Scientist: The target is a ShTK domain protein from the roundworm Toxocara canis, and the binder is a nanobody, numbered sequentially along its chain.

Target sequence: MPETPGIILLSAGVTPAPGGCEDTATNCAMYASYCFIQPYSRTVQRRCKKTCNVCDCQDTDANCASQMNNCDSEDVRTKCQLTCGHCGGCSDDANNCALMSYLCNDATFGSVMKARCKKTCNFC

Starting nanobody: EVQLQASGGGLVQPGGSLRLSCAASGITVSIYLMSWYRQAPGKQREVVATIDEGGIITYQDSVEGRFTISRDMAKNTVYLQMNSLKPEDTAVYFCNAFGDNGDLEMYWGQGTQVTVSS

Structure prediction before any mutation:
């Protein structure tokens, strides 16, 4: 019987605390720039929750593991945010968005930026 | 040791075709996100085509309908068939593998030059 009234008396190494957030890959710092770039974010967010600051992200559908091939669908992305690397309902669909950020509100290119670079342009 | 051996580049006239090959060793292409990237002089490297572990393919808008990515599991090789080539397709093309095999892994092949000029 654990008599402990607080977390500091937990047995080390017996069971991880619920809700703990840590990276599960050892090299997450190398991939931090991919945290919100599809499709890399699908792996990076799952392995690097702390580095990507997505610790509160979770899927809301029990079938998300079988839906990974459908992550281009907005419905699947909304229900399966962690599985699809779309935590916070937001990710980029191009890998050069940061360099093109001056075009986010451009009269000619702004619509493409709103479609492809939502995270970089702060549209979500 | 992981190696991605890209080949098949060359000089071609506008409207022509080339097929690039990326022969992999040390990894199995079917369990990695395989991509072709290109880098034109003075430009940032950009993704051209991807094929994921489940076989789902994505193309950059400017090449869709003209380029086809595919893979051959028996040869452990990824291809990029490039048709209707234009001068703006001129670049060094790179093969890339990204995946999670115990830890996160990313590998780059050597580039192969594609030049489209009249």
């Amino acid at each position: 019987m654990p008599e402990t009234p607080g977390i500091i008396l937990l047995s080390a190494g017996v069971t991880p605390a619920p809700g703990g957030c840590e990276d599960t890959a050892t090299n997450c710092a190398m991939y931090a720039s991919y945290c919100f770039i599809q499709p890399y974010s699908r792996t990076v967010q799952r392995r690097c929750k702390k580095t990507c600051n997505v610790c509160d992200c979770q899927d809301t559908d029990a079938n998300c593991a079988s839906q990974m091939n459908n992550c281009d669908s907005e419905d699947v992305r909304t229900k399966c945010q962690l599985t699809c690397g779309h935590c916070g309902g937001c990710s980029d669909d191009a890998n050069n968005c940061a360099l093109m950020s001056y075009l986010c509100n451009d009269a000619t290119f702004g619509s493409v930026m709103k479609a492809r670079c939502k995270k970089t342009c702060n549209f979500c | 040791e992981v190696q991605l051996q890209a080949s098949g580049g060359g000089l071609v006239q506008p409207g022509g075709s080339l097929r690039l090959s990326c022969a992999a060793s040390g990894i199995t292409v079917s369990i990695y996100l395989m991509s072709w990237y290109r880098q034109a002089p003075g430009k940032q490297r950009e993704v051209v085509a991807t094929i994921d572990e489940g076989g789902i393919i994505t193309y950059q808008d400017s090449v869709e309908g003209r380029f086809t990515i595919s893979r051959d599991m028996a040869k452990n090789t990824v291809y990029l068939q490039m048709n209707s080539l234009k001068p703006e397709d001129t670049a060094v093309y790179f093969c890339n593998a990204f995946g999670d095999n115990g830890d996160l892994e990313m590998y780059w092949g050597q580039g192969t030059q594609v030049t489209v000029s009249s």

Where does it sit?

Colleague: Mainly against a helical patch of the target that includes Y31, Y34, P39, Y40, R46 and R47, and the nearby A25 to N27 loop. Its CDR2 reaches target N69, and its framework meets Y40, N95, L99 and R116. None of these binders has been made or tested, so structures and binding effects alike are predictions.

Scientist: Each variant is compared with the best design so far, the reference, which begins as the starting nanobody. What does the binder swap D100->S do?

Colleague: It is predicted to be severely damaging. In CDR3, D100 forms salt bridges with target R46 and R47. Serine is shorter and uncharged, and the variant has no reliable pose, suggesting that those arginines need an acidic partner.

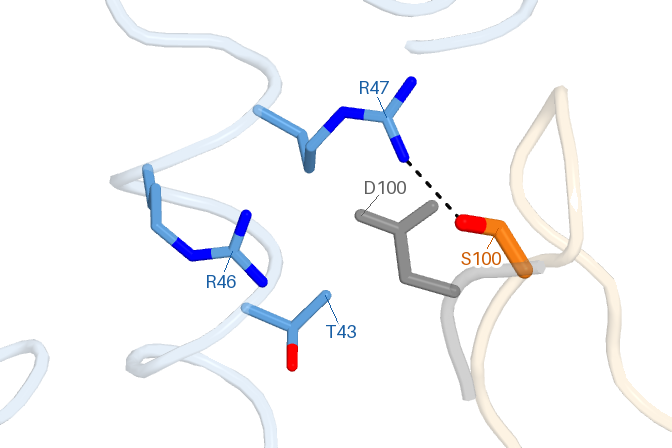
D100->S near target T43, R46 and R47, with the old side chain gray, the new one orange and target residues blue. The close-ups each come from a single predicted structure, whose polar contacts are dashed; only those that persist from model to model count as bonds in the text.

Scientist: And M106->V, also in CDR3?

Colleague: That too is predicted to be very damaging. M106 lies against target Y31 and Y34, and its backbone hydrogen-bonds to Y31. With valine, the binder's placement becomes uncertain. A short, branched side chain probably cannot follow those rings as flexible methionine does.

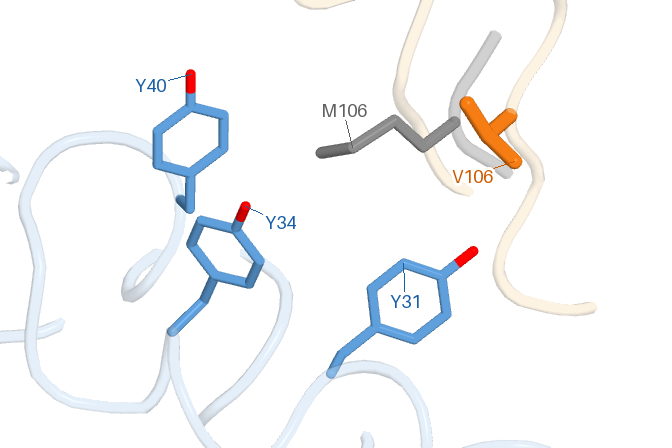
M106->V beside target Y31, Y34 and Y40.

Scientist: What about F98->V together with L104->F?

Colleague: The pair is predicted to be highly damaging. Within CDR3, F98 rests on target Y31, Y40 and T43, while L104 fits against A25, Y31 and R47. One side chain shrinks, the other grows, and no dependable complex emerges. Either swap could be responsible.

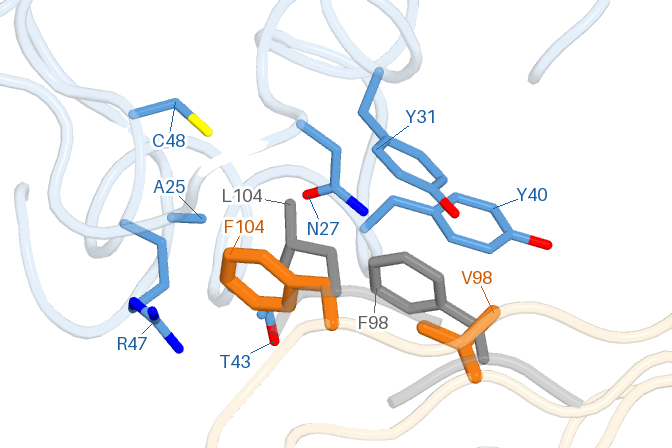
L104->F and F98->V laid onto the reference pose, near target Y31, Y40, T43 and R47.

Scientist: How does L104->Y fare alone?

Colleague: It is expected to be strongly damaging. Tyrosine keeps leucine's contacts, including the backbone hydrogen bond to target N27, and extends to T43, V44 and C48, adding hydrogen bonds to T43 and V44. Yet binder D100 loses its salt bridge to R46. The larger ring may shift CDR3 at a cost that its extra contacts cannot repay.

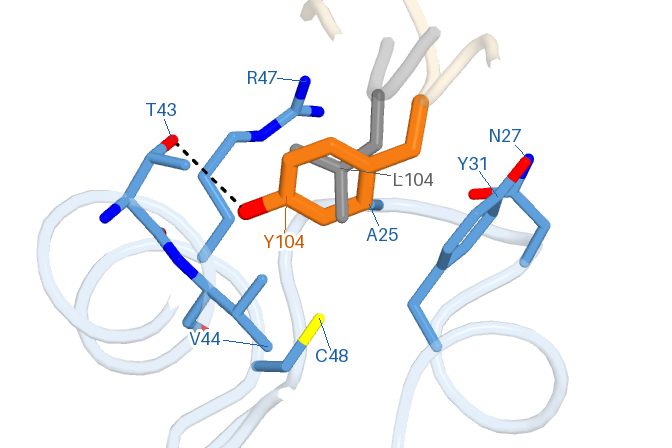
L104->Y among target A25, Y31, T43, V44, R47 and C48.

Scientist: Over in CDR1, what happens with L33->M?

Colleague: The prediction is that it's damaging. Leucine and methionine both lie against target P39 and Y40, so the contacts don't explain the difference. Methionine's greater flexibility may be a drawback here.

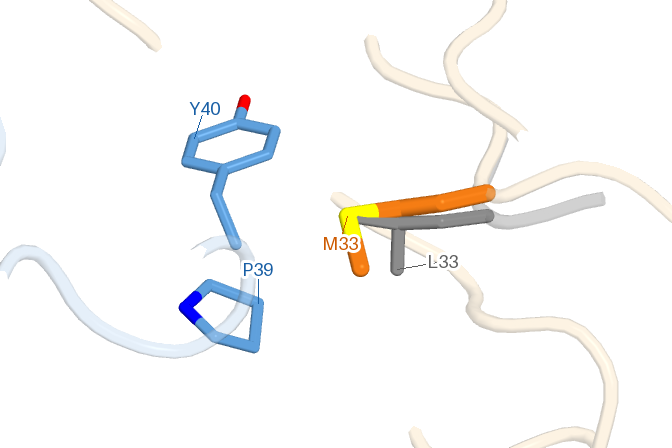
L33->M against target P39 and Y40.

Scientist: And D103->T in CDR3?

Colleague: That swap is predicted to be severely damaging. D103 nestles against target A25 and T26, hydrogen-bonding to the side chain and backbone of T26. Threonine only grazes T26 and N27, and binder L104 loses contact with R47. The carboxylate seems to fasten this stretch to the target loop in a way a hydroxyl cannot.

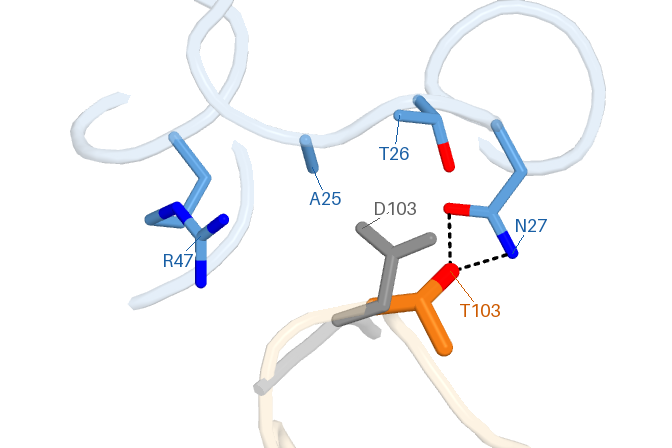
D103->T beside target A25, T26, N27 and R47.

Scientist: What does L33->I give?

Colleague: It is predicted to be advantageous, and this variant becomes the reference. Isoleucine covers target P39 and Y40 as leucine does, but now binder S35 hydrogen-bonds to Y40, and binder T50 and D52 touch P39. Branching closer to the backbone may seat the neighbouring residues more snugly.

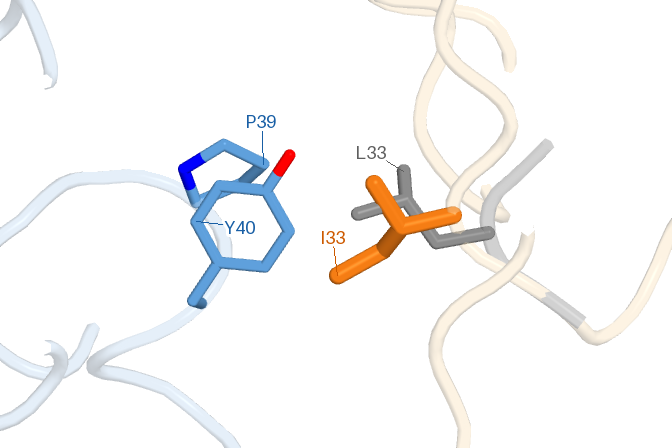
L33->I against target P39 and Y40.

Scientist: With I33 in place, how about L104->S?

Colleague: It comes out as very damaging in the predictions. Serine removes the hydrophobic bulk that leucine sets against target A25, Y31 and R47, and no trustworthy pose remains. Since tyrosine also fares badly, this spot appears to suit a medium-sized nonpolar side chain.

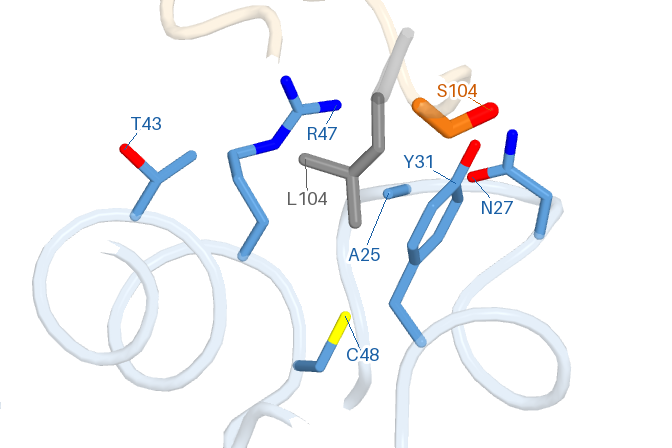
L104->S laid onto the reference pose, near target A25, N27, Y31 and R47.

Scientist: What about S35->R in CDR1?

Colleague: Arginine there is predicted to be highly damaging. It trades serine's hydrogen bond to target Y40 for packing on that ring and a hydrogen bond to N95. Binder N96 and M106 gain contact with Y40, but binder Q44, T50 and I56 lose target L99, P39 and D72, respectively. Fitting in such a long, positive side chain may displace the surrounding interface.

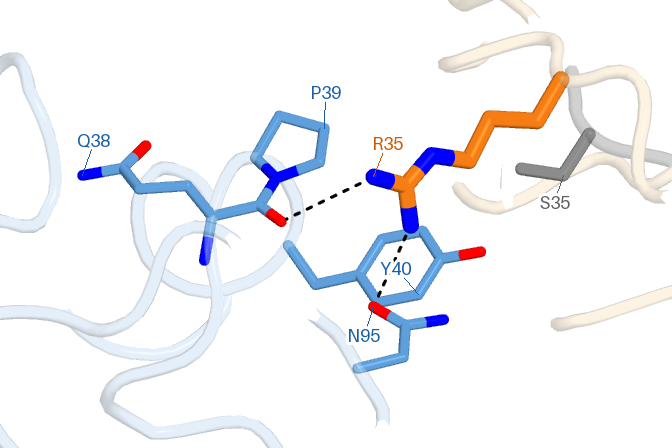
S35->R near target Q38, P39, Y40 and N95.

Scientist: And D52->F combined with F98->S?

Colleague: Together they are expected to be severely damaging. In the reference, D52 of CDR2 touches target P39 and forms a salt bridge with R42, while F98 contacts Y31, Y40, T43 and V44. The variant gives up both that charge and that ring, and cannot be placed with confidence. The blame can't be divided between the swaps.

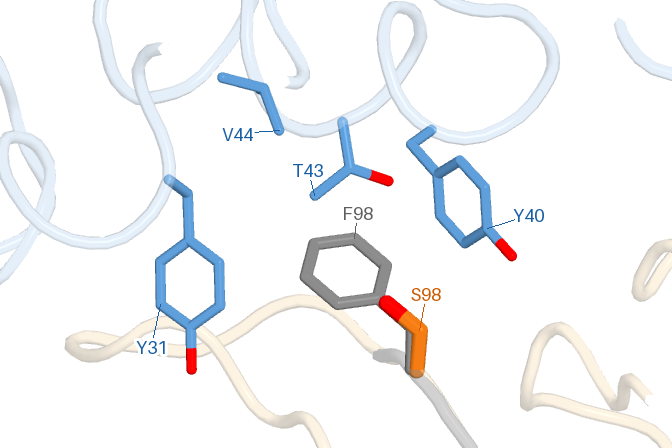
F98->S laid onto the reference pose, near target Y31, Y40, T43 and V44.

Scientist: How do Y59->F and F98->L fare together?

Colleague: Their predicted effect is strongly damaging. Y59 in CDR2 only brushes target R116, and phenylalanine makes no lasting contact. L98 keeps Y31, Y40 and T43 but misses V44, while binder I56, D100 and D103 lose packing on D72, T43 and T26, respectively. Leucine may underfill the space among the target's tyrosines, though the lost hydroxyl at 59 could also matter.

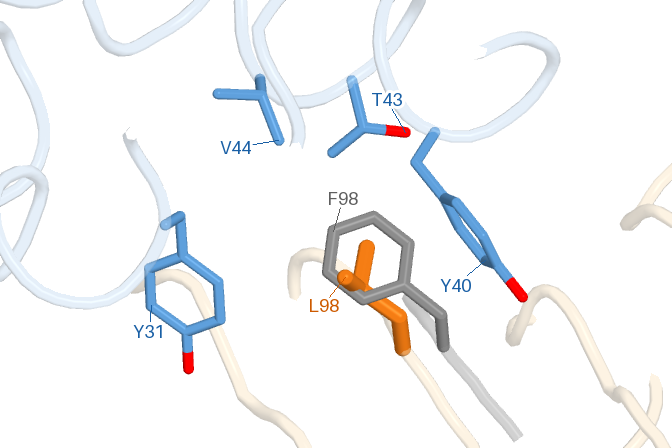
F98->L among target Y31, Y40, T43 and V44.

Scientist: What about E53->D with D100->E?

Colleague: This pair is predicted to be advantageous, so both swaps enter the reference. The longer E100 keeps the salt bridges to target R46 and R47, though it leaves T43. In CDR2, position 53 goes from skimming T43 to skimming R42 and M68. Binder I56 gains N70 and C71, and D103 gains N27, while the S35 hydrogen bond to Y40 and contacts from Q44 and T50 disappear. Exchanging acid lengths may improve the fit while preserving charge, but neither swap can be credited alone.

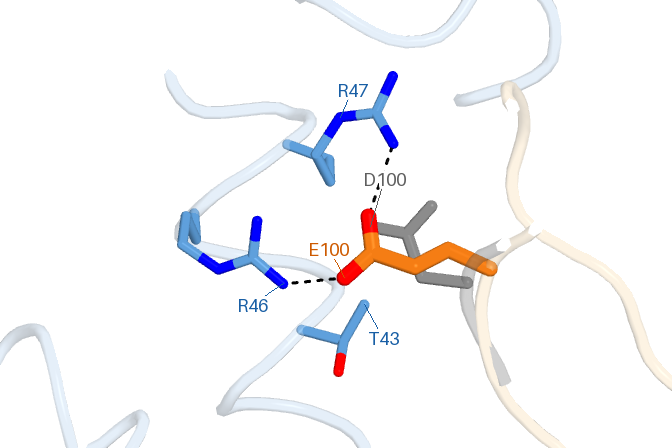
D100->E near target T43, R46 and R47.

Scientist: And I56->Q in CDR2?

Colleague: The predictions rate it as damaging. I56 spreads across the target loop from N69 to D72. Glutamine touches only N69, hydrogen-bonding to its backbone, and binder Q44 regains L99. The broad nonpolar contact seems to be worth more than the new polar one.

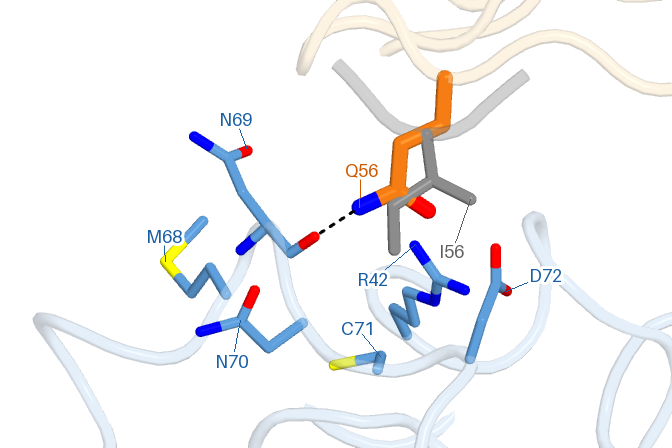
I56->Q beside target N69, N70, C71 and D72.

Scientist: What happens with S35->I plus M106->F?

Colleague: That variant is predicted to be very damaging. I35 presses on target Y40, which serine now hardly reaches, and F106 adds Y40 to methionine's contacts with Y31 and Y34. However, the binder's framework residue Y37 loses its hydrogen bonds to Y40 and N95. Added bulk may crowd Y40, although either swap could be the cause.

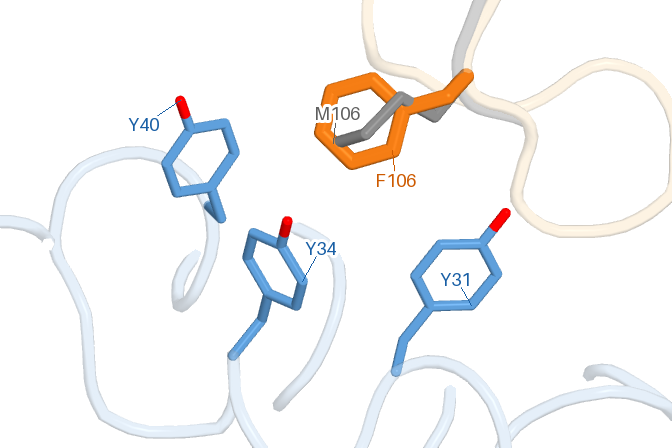
M106->F beside target Y31, Y34 and Y40.

Scientist: How about I33->L together with D52->R?

Colleague: The combination is expected to be damaging. L33 still contacts target P39 and Y40, but R52 puts a positive charge beside R42, where aspartate forms a salt bridge. Binder I56 also loses N70, C71 and D72. Repulsion is plausible, but the return to leucine undoes an earlier gain and may contribute too.

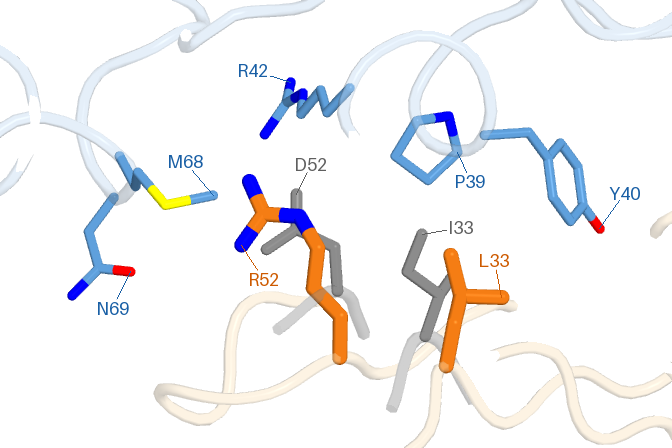
D52->R and I33->L near target P39, Y40, R42, M68 and N69.

Scientist: And E105->W in CDR3?

Colleague: Tryptophan is predicted to be damaging there. Like glutamate, it scarcely meets target Y31. Elsewhere, binder D53 gains a salt bridge to R42, E100 touches T43 and M106 touches Y40, while V47 loses N95. These shifts don't clearly explain the outcome. An exposed hydrophobic ring or the missing negative charge might.

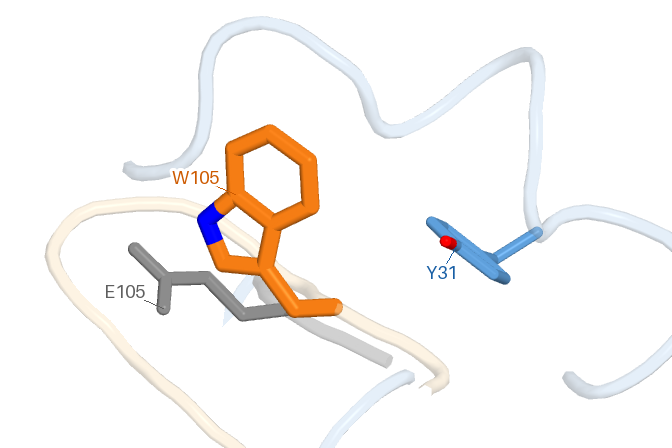
E105->W near target Y31.

Scientist: What does S35->E do?

Colleague: It is predicted to be advantageous and joins the reference. Where serine hardly reaches target Y40, glutamate both lies against it and hydrogen-bonds to it. Binder D53 also gains a salt bridge with R42, although V47, I56 and F98 lose contact with N95, N70 and T43, respectively. Glutamate probably has the reach to accept a hydrogen bond from the tyrosine hydroxyl, without arginine's size or positive charge.

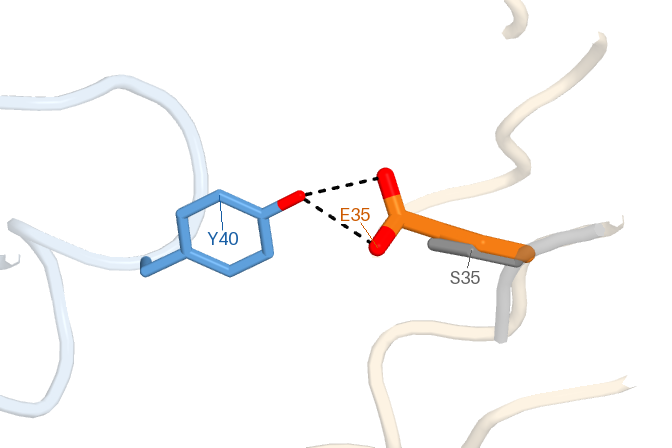
S35->E beside target Y40.

Scientist: Which design is best overall?

Colleague: That one, which carries L33->I, S35->E, E53->D and D100->E. It is predicted to be strongly advantageous relative to the start, with a confidently modelled interface.

Final nanobody: EVQLQASGGGLVQPGGSLRLSCAASGITVSIYIMEWYRQAPGKQREVVATIDDGGIITYQDSVEGRFTISRDMAKNTVYLQMNSLKPEDTAVYFCNAFGENGDLEMYWGQGTQVTVSS

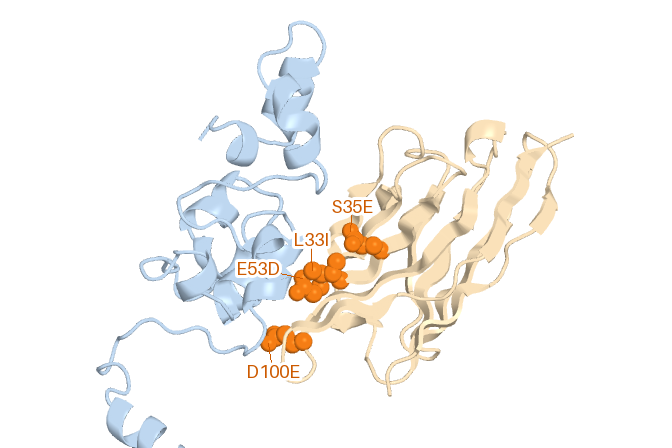
The whole final complex, with the target pale blue, the binder pale orange and side chains that differ from the start as orange spheres.

Scientist: So what does this target want from a binder?

Colleague: The predictions favor acids facing its arginines: binder E100 at R46 and R47, D52 and D53 at R42, and framework D61 at R116, though D61 is never varied. They also favor well-placed hydrogen-bonding groups, with binder D103 at target T26, and E35 and Y37 at Y40.

Between these, they favor closely fitted nonpolar side chains. Binder I33 covers target P39 and Y40, I56 lies along the loop around C71, L104 meets Y31 and R47, and M106 meets Y31 and Y34. F98, against Y31, Y40 and V44, seems worth keeping, although it is only ever changed alongside another residue.

The predictions argue against removing the acids at binder positions 100, 103 or 105, placing arginine at 35 or probably 52, making 56 polar, shrinking 106, or moving 104 far from leucine's size. Larger side chains that add contacts deserve caution when the modelled complex loses existing salt bridges or hydrogen bonds to accommodate them.